# Nanobody variants against the nucleotide binding protein PINc

The nanobody covers a largely helical surface of the bacterial nucleotide binding protein PINc. Hydrophobic side chains lie among lysines, serines and asparagines there, and the site extends onto nearby loops and a strand.

Target sequence: MKVVLDTNVLVSGLLKAFSSAGTIVRMISAGSLTVVYDARIISEYRDVLHRPKFGFKPSEVEALLAQIKAEGITANVQPLQFALPDKDDEPFLEASLAEKAILVTGNKKHYTIPTNLNIQILSPSEFLNLWQRENN

Starting nanobody sequence: EVKLVESGGGLVQPGGSLRLSCAASGFTFSDAIMGWYRQTPGKQRDLVADISSGGSPYYGDSVKGRFTISRDNTKNTVYLQMNSLKPEDTAVYYCAALVVNEALEEYWGQGTQVTVSS

Structure prediction before any mutation:
């Protein structure tokens, strides 16, 4: 099952280990997810996860990013034919479209997309419910 | 509804002290990252200090050693103790909350004016 993870899913999961987002982070560490990314997405993960306000250990951040790159796949993206309200969200949607991956985000309202677009955008809890159904 | 209400601003002489408070409601305070930012006219908001959900503080370079951020999870309140105030500290001070749920959501207070002048 291929996923694109909004950066805030990683932040939330590292902050609250026993939440839905926390379970997703543990699934990455266990090699249970194929994370779809590109250079822009990895660069944003690194920039955000190292911010002092979160208090994450740098070694743990780099280990997570290494696991994502080792077990995941790089998307060859195409630019969107429309704009999102926040341009920084576009790489996540572009990667999800390129690989037909589920976009996992707690902020679904940030992704105002045309209704004819064939993409699943799920919250962390919705994704875990789907994964559990598909793998049991 | 999330609310952040700052108080404790005012006029103070150089070298003086002020204590800002931010009373929070509408979210699980103990899970949030709380912060103080400041803004002068025509400039972007600058980080003054933040404090993690676990109580670990971080300070901007210009205030390190003079300001102390703290939180009281029983009162849902974050504080900024400002000592050795300088005219350069004159700004509107904003309380901010980064609320951790399935998303990360950022909320801002209305601001409180701090003026340091003779």
């Amino acid at each position: 099952m291929k996923v694109v993870l909004d950066t805030n899913v990683l932040v939330s999961g590292l902050l609250k280990a026993f939440s839905s987002a926390g379970t997703i982070v543990r699934m990455i560490s266990a090699g249970s997810l194929t994370v779809v990314y590109d250079a822009r997405i990895i660069s944003e993960y690194r920039d955000v996860l190292h911010r002092p306000k979160f208090g994450f250990k740098p070694s743990e951040v780099e280990a997570l990013l290494a696991q994502i790159k080792a077990e995941g796949i790089t998307a060859n993206v195409q630019p969107l034919q429309f704009a999102l309200p926040d341009k920084d969200d576009e790489p996540f949607l572009e990667a999800s479209l390129a690989e037909k991956a589920i976009l996992v985000t707690g902020n679904k309202k940030h992704y105002t997309i045309p209704t004819n677009l064939n993409i699943q955008i799920l919250s962390p809890s919705e994704f875990l419910n789907l994964w559990q159904r598909e793998n049991n | 509804e999330v609310k952040l209400v700052e108080s404790g601003g005012g006029l103070v002489q150089p070298g003086g002290s002020l204590r800002l408070s931010c009373a929070a409601s509408g979210f699980t305070f103990s899970d949030a990252i709380m912060g103080w930012y400041r803004q002068t006219p025509g400039k972007q908001r600058d980080l003054v200090a933040d404090i993690s959900s676990g109580g670990s503080p971080y300070y901007g370079d210009s205030v390190k050693g003079r300001f102390t951020i703290s939180r009281d999870n029983t009162k849902n309140t974050v504080y900024l103790q400002m000592n050795s105030l300088k005219p350069e500290d004159t700004a509107v001070y904003y309380c901010a909350a980064l609320v951790v749920n399935e998303a990360l959501e950022e909320y801002w207070g209305q601001g409180t004016q701090v003026t340091v002048s003779s």

All structures and outcomes here come from computation, and none has been measured in an experiment. Residues are numbered sequentially along each chain, without an antibody numbering scheme.

In the starting model, the binder's CDR3 loop supplies most of the interface, reaching target residues from Asn8 to Lys16 as well as Phe54, Gly106, Pro124 and Ser125. CDR1 meets target Lys16, Lys53 and Phe54, while CDR2 rests against Pro52 and Lys53.

## CDR3 and the neighbouring face of CDR2

The first variant is Asp50Trp/Val100Tyr. Binder Asp50, in CDR2, lies against target Lys53, and Val100, in CDR3, against target Leu15 and Lys16. Predicted binding with this pair worsens relative to the start. The model cannot place the variant reliably, so its contacts are unknown. Either aromatic ring may be too bulky for its site, but their effects cannot be separated.

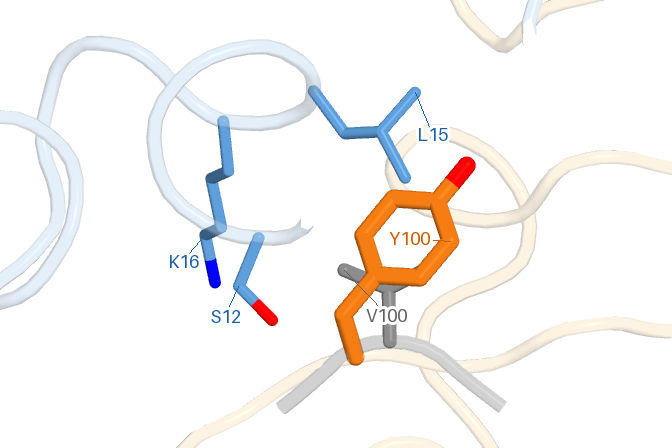
Val100Tyr is shown with the old side chain in gray, the new one in orange, and target Ser12, Leu15 and Lys16 in blue. In every panel, a dashed line is a polar contact in that particular model; a bond that most other predictions lack is treated as absent in the text.

Glu102Leu replaces a CDR3 glutamate that rests on target Pro124 and hydrogen bonds to Ser125. The change is predicted to hurt binding, and no dependable complex emerges. Leucine could in principle cover a proline ring, but its side chain cannot hydrogen bond to serine, which may account for the loss.

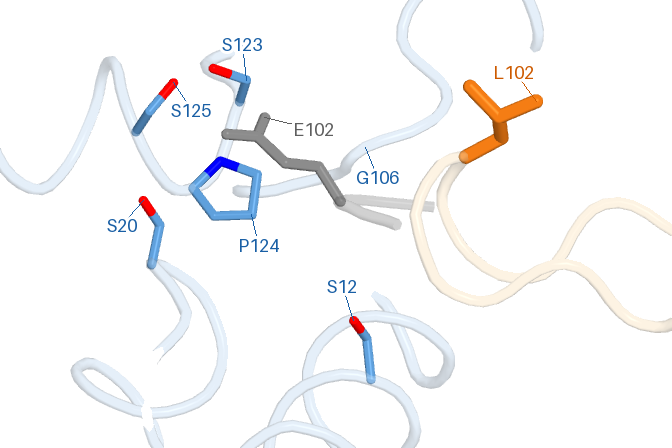
Glu102Leu is laid onto the earlier design's pose beside target Ser123, Pro124 and Ser125.

Val100Met changes only the binder valine that touches target Leu15 and Lys16. By the model's reckoning, this variant is a weaker binder than the start, and its placement is uncertain. Methionine is also hydrophobic, so the result suggests that valine's short, branched shape suits this spot better than a long, flexible chain.

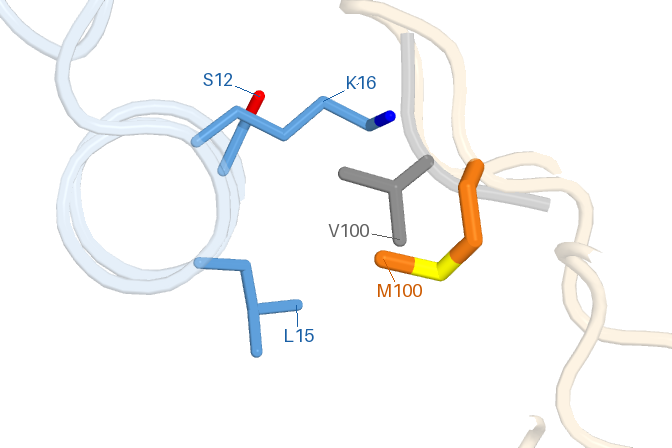
Val100Met appears with target Ser12, Leu15 and Lys16.

Glu102Ser puts a small polar residue where the binder meets target Pro124 and Ser125. Computed binding worsens, with no trustworthy arrangement of the two chains. Serine can form hydrogen bonds, but it probably lacks the reach of glutamate, and it carries no charge.

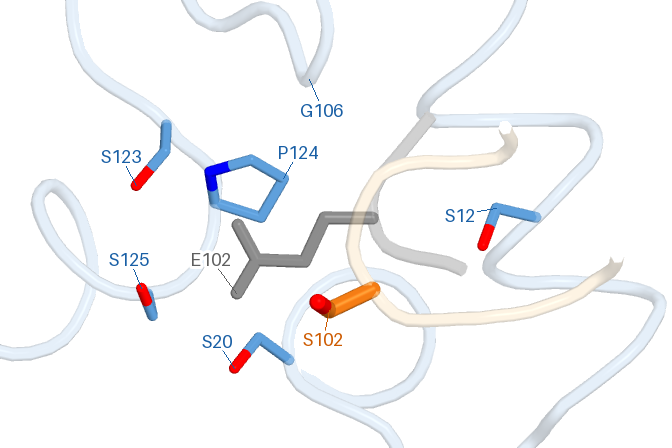
Glu102Ser is drawn near target Ser123, Pro124 and Ser125.

Leu104Thr alters the CDR3 leucine that nestles against target Asn8, Val11 and Phe54. The change is about neutral for predicted binding. Threonine gives up Phe54 but touches Asn8, Val11 and Ser12, and it hydrogen bonds to Asn8 through both backbone and side chain. Elsewhere, binder Ala103 meets target Asn8, binder Glu105 hydrogen bonds to target Asn107, and binder Glu106 forms a salt bridge with target Lys53. These gains may offset the lost hydrophobic contact. The starting sequence remains the best design so far.

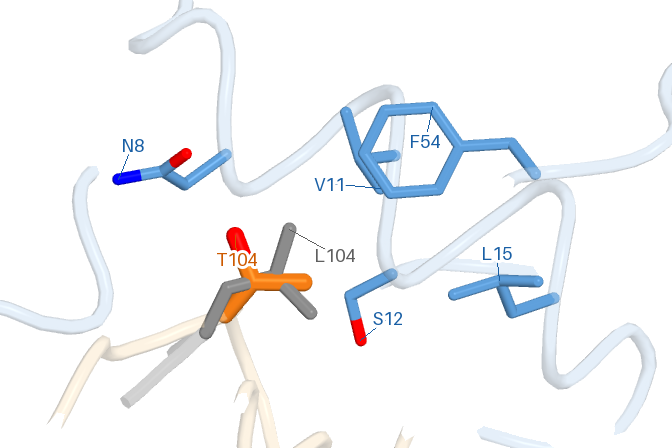
Leu104Thr sits among target Asn8, Val11, Ser12, Leu15 and Phe54.

Tyr58Arg/Ala103Gly changes a CDR2 tyrosine that leans on target Pro52 and a CDR3 alanine that touches target Gly106. By the model's reckoning, this variant is a stronger binder than the start, and both mutations are carried forward. Arg58 lies along target Pro52 and Lys53, while Gly103 only grazes target Asn8, Ser12, Gly106 and Asn107. Binder Glu105 gains a hydrogen bond to target Asn107, and binder Asp50 loses its contact with Lys53. The long arginine may cover this helical patch more fully, and glycine may let CDR3 settle more comfortably, but neither mutation is tested alone.

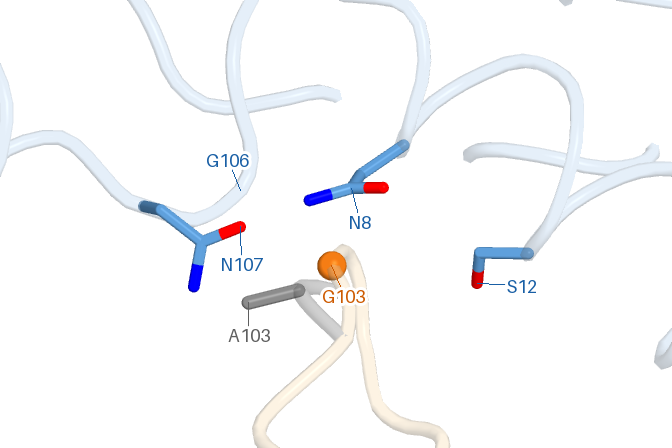
Ala103Gly is shown with target Asn8, Ser12, Gly106 and Asn107.

## Around target Ser125, Lys16 and Gly106

Glu102Leu is now made in the design carrying Arg58 and Gly103. Here binder Glu102 rests against target Pro124 and Ser125, and hydrogen bonds to Ser123 and to both the side chain and backbone of Ser125. Predicted binding with leucine worsens sharply, and the model finds no reliable fit. A hydrocarbon side chain would presumably leave those polar groups without their partner.

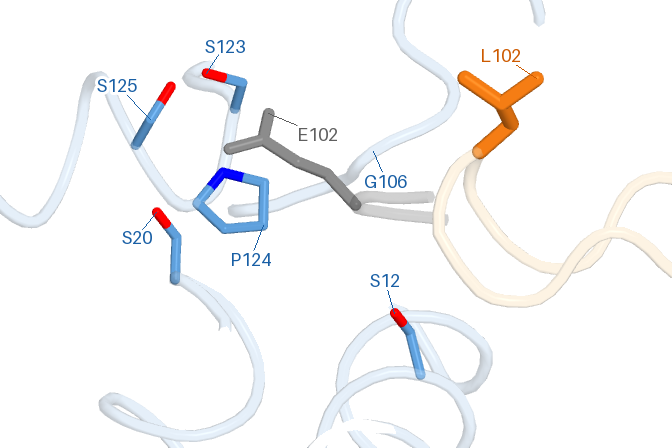
Glu102Leu is superimposed on the earlier design's pose, with target Ser123, Pro124 and Ser125.

Asp31Lys reverses the charge of the CDR1 aspartate that forms a salt bridge with target Lys16. The change is computed to hurt binding severely, leaving the binder's position unresolved. The likely cause is that an attractive pair gives way to neighbouring positive charges.

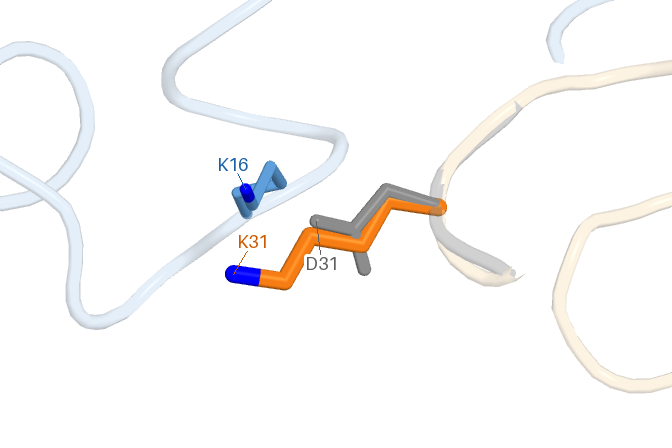
Asp31Lys is laid onto the earlier design's pose next to target Lys16.

Val100Asp/Glu102Asp changes the binder valine that now contacts target Ser12, Leu15 and Lys16, along with the glutamate bonded to Ser123 and Ser125. The model rates this variant a far weaker binder than the best design so far and offers no credible complex. Asp100 would bring a charge against hydrophobic Leu15, while Asp102 keeps its charge but is a carbon shorter than glutamate. Either or both could be responsible.

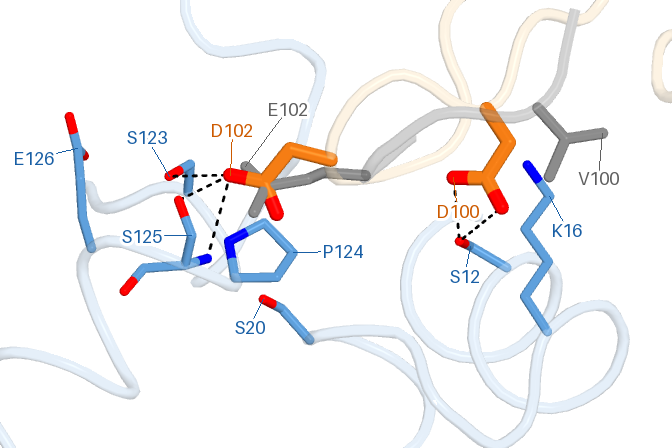
Val100Asp/Glu102Asp appears with target residues including Ser12, Lys16, Ser123 and Ser125.

Glu102Gln swaps the binder carboxylate at target Ser123 and Ser125 for an amide of nearly the same size. Modelled binding worsens greatly, and the contacts cannot be read with confidence. Length alone therefore seems insufficient. A charged carboxylate is a stronger hydrogen bond acceptor than an amide, which would suit a cluster of hydroxyl and backbone donors.

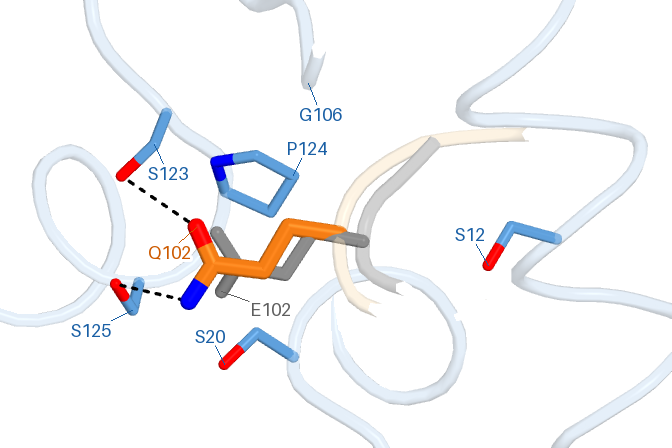
Glu102Gln is drawn beside target Ser123, Pro124 and Ser125.

Glu102Asn offers the same target serines a shorter amide. The change is expected to hurt binding badly, and the variant has no well-defined placement. Asparagine gives up both charge and reach, so it probably cannot reproduce the glutamate's hydrogen bonds.

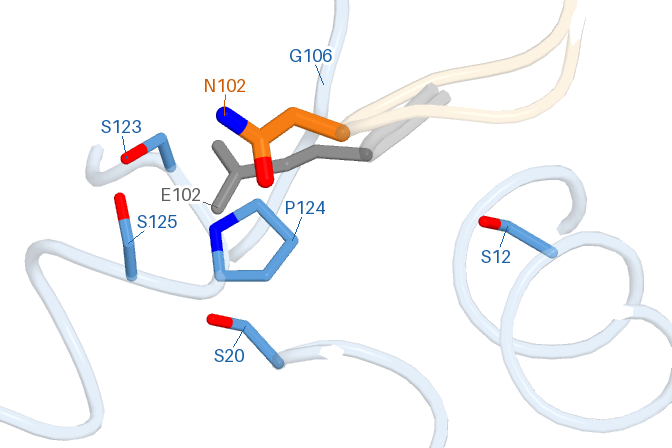
Glu102Asn is shown near target Ser123, Pro124 and Ser125.

Glu102Ser, this time alongside Arg58 and Gly103, trims the side chain that extends to target Ser123 and Ser125. By the model's reckoning, the variant is a much weaker binder than the best design so far, with an uncertain bound structure. As in the starting design, a hydroxyl so close to the backbone seems a poor substitute for an extended carboxylate.

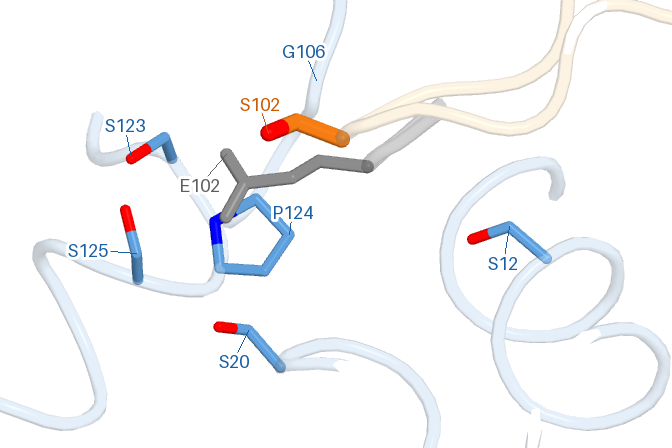
Glu102Ser appears with target Ser123, Pro124 and Ser125.

Gly103Ser adds a side chain where the binder skims target Asn8, Ser12, Gly106 and Asn107. Predicted binding falls steeply, and no convincing complex results. The starting design accommodates alanine here, so glycine is not the only residue that fits. Serine's extra hydroxyl may crowd the site, or the loop may now rely on glycine's backbone freedom.

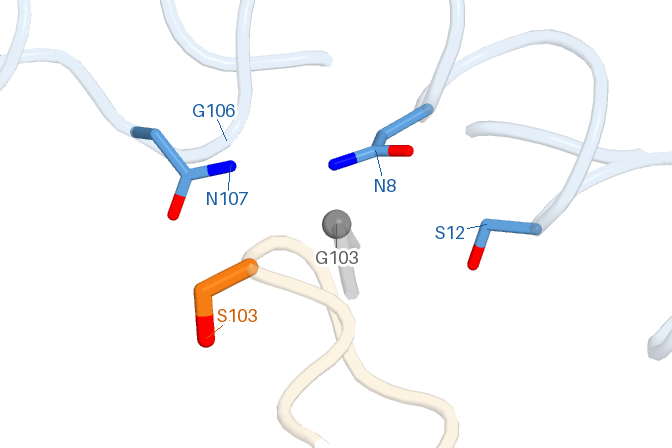
Gly103Ser sits among target Asn8, Ser12, Gly106 and Asn107.

Glu102Thr places a branched, hydroxyl-bearing residue at the binder's contact with target Ser123, Pro124 and Ser125. The change is predicted to hurt binding heavily, and the model again cannot settle on a placement. Threonine is short and neutral, so the result fits the inference that this site prefers length and negative charge together.

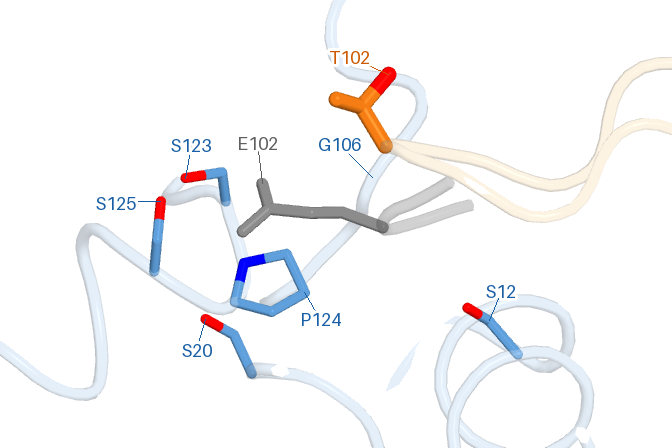
Glu102Thr is overlaid on the earlier design's pose near target Ser123, Pro124 and Ser125.

## Beside target Lys53 and Phe54

Leu98Trp enlarges the CDR3 residue that lies against target Phe54. By the model's reckoning, this variant is a far stronger binder than the best design so far, and Trp98 is carried forward. The tryptophan rests on target Lys53 instead of Phe54, while binder Leu104 loses a backbone hydrogen bond to target Asn107. A broad indole ring can cover the aliphatic stretch of a lysine and interact favorably with its charge, which may outweigh the lost contacts.

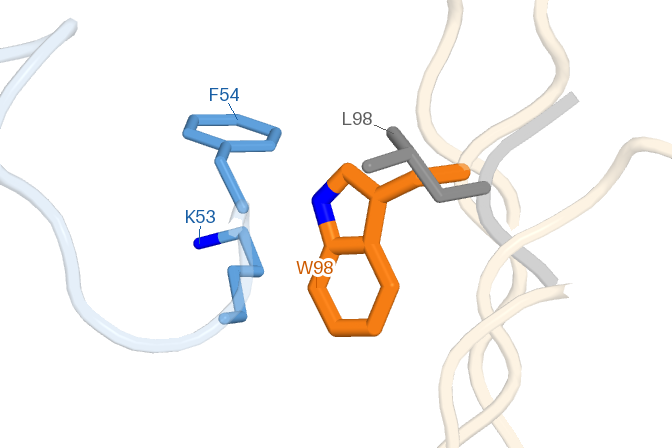
Leu98Trp is shown with target Lys53 and Phe54.

## Along target Ser12, Leu15 and Lys16

Asn101Gly removes the side chain of a CDR3 residue that has no persistent target contact in the best design so far. Predicted binding holds at about the same level. Gly101 makes a backbone hydrogen bond to target Ser12, as Asn101 does in the starting model, which suggests that the side chain contributes little. The mutation is not kept.

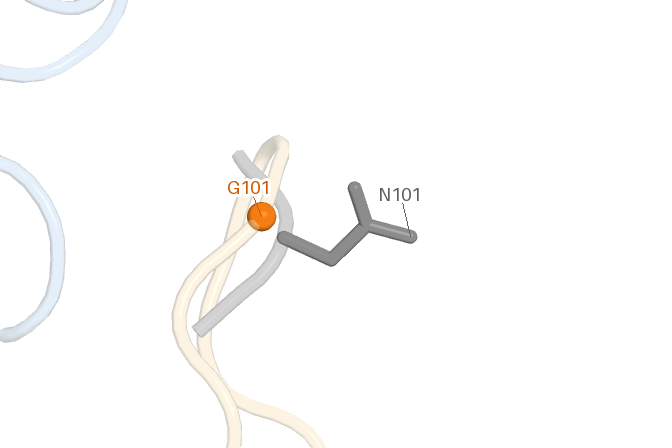
Asn101Gly is shown with no target residue close enough to be drawn.

Ser53Leu changes a binder CDR2 serine that makes no lasting contact with the target. The change is predicted to help binding, and it is kept. Binder Leu53 only brushes target Leu15 and Lys16. It may add a little hydrophobic cover there, but such light contact does not fully explain the gain.

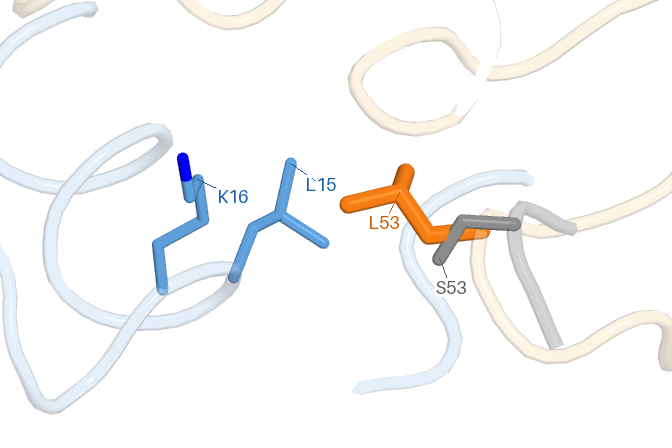
Ser53Leu is drawn beside target Leu15 and Lys16.

## The whole interface

The best design overall is Ser53Leu/Tyr58Arg/Leu98Trp/Ala103Gly. It is predicted to bind far better than the start, and its interface is modelled with confidence.

Final nanobody sequence: EVKLVESGGGLVQPGGSLRLSCAASGFTFSDAIMGWYRQTPGKQRDLVADISLGGSPRYGDSVKGRFTISRDNTKNTVYLQMNSLKPEDTAVYYCAAWVVNEGLEEYWGQGTQVTVSS

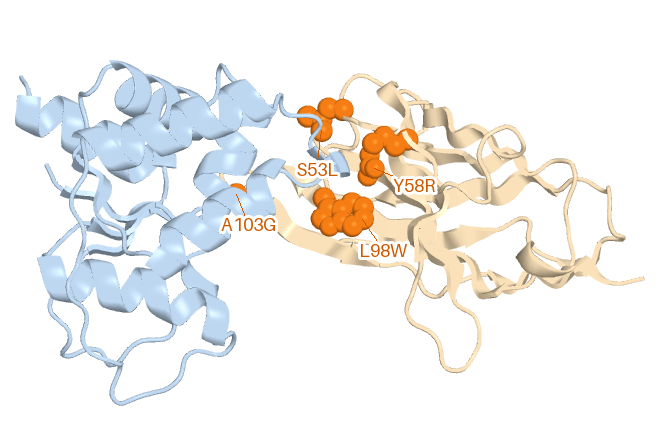
The final complex has the target in pale blue and the binder in pale orange, with side chains that differ from the start as orange spheres.

The predictions favor acidic residues at binder positions 31 and 102: Asp31 to pair with target Lys16, and Glu102 to lie on target Pro124 and hydrogen bond to Ser125. They also favor compact, hydrophobic Val100 against target Ser12, Leu15 and Lys16, with binder Leu53 nearby.

Around target Pro52 and Lys53, the models prefer large side chains at binder positions 98 and 58. Trp98 gives the clearest gain from a single mutation, whereas Arg58, which in the final model also hydrogen bonds to the backbone of Pro52, is supported only together with Gly103. Binder Ile33 and Leu104 cover target Phe54, Leu104 also meets Asn8 and Val11, and binder Glu105 hydrogen bonds to target Asn107. Threonine at 104 and glycine at 101 are tolerated without a clear predicted benefit.

The predictions argue most consistently against replacing binder Glu102, even with glutamine. They also disfavor lysine at 31, methionine at 100 and serine at 103. Tryptophan at 50, tyrosine or aspartate at 100 and aspartate at 102 deserve caution too, although each is seen only as part of a pair.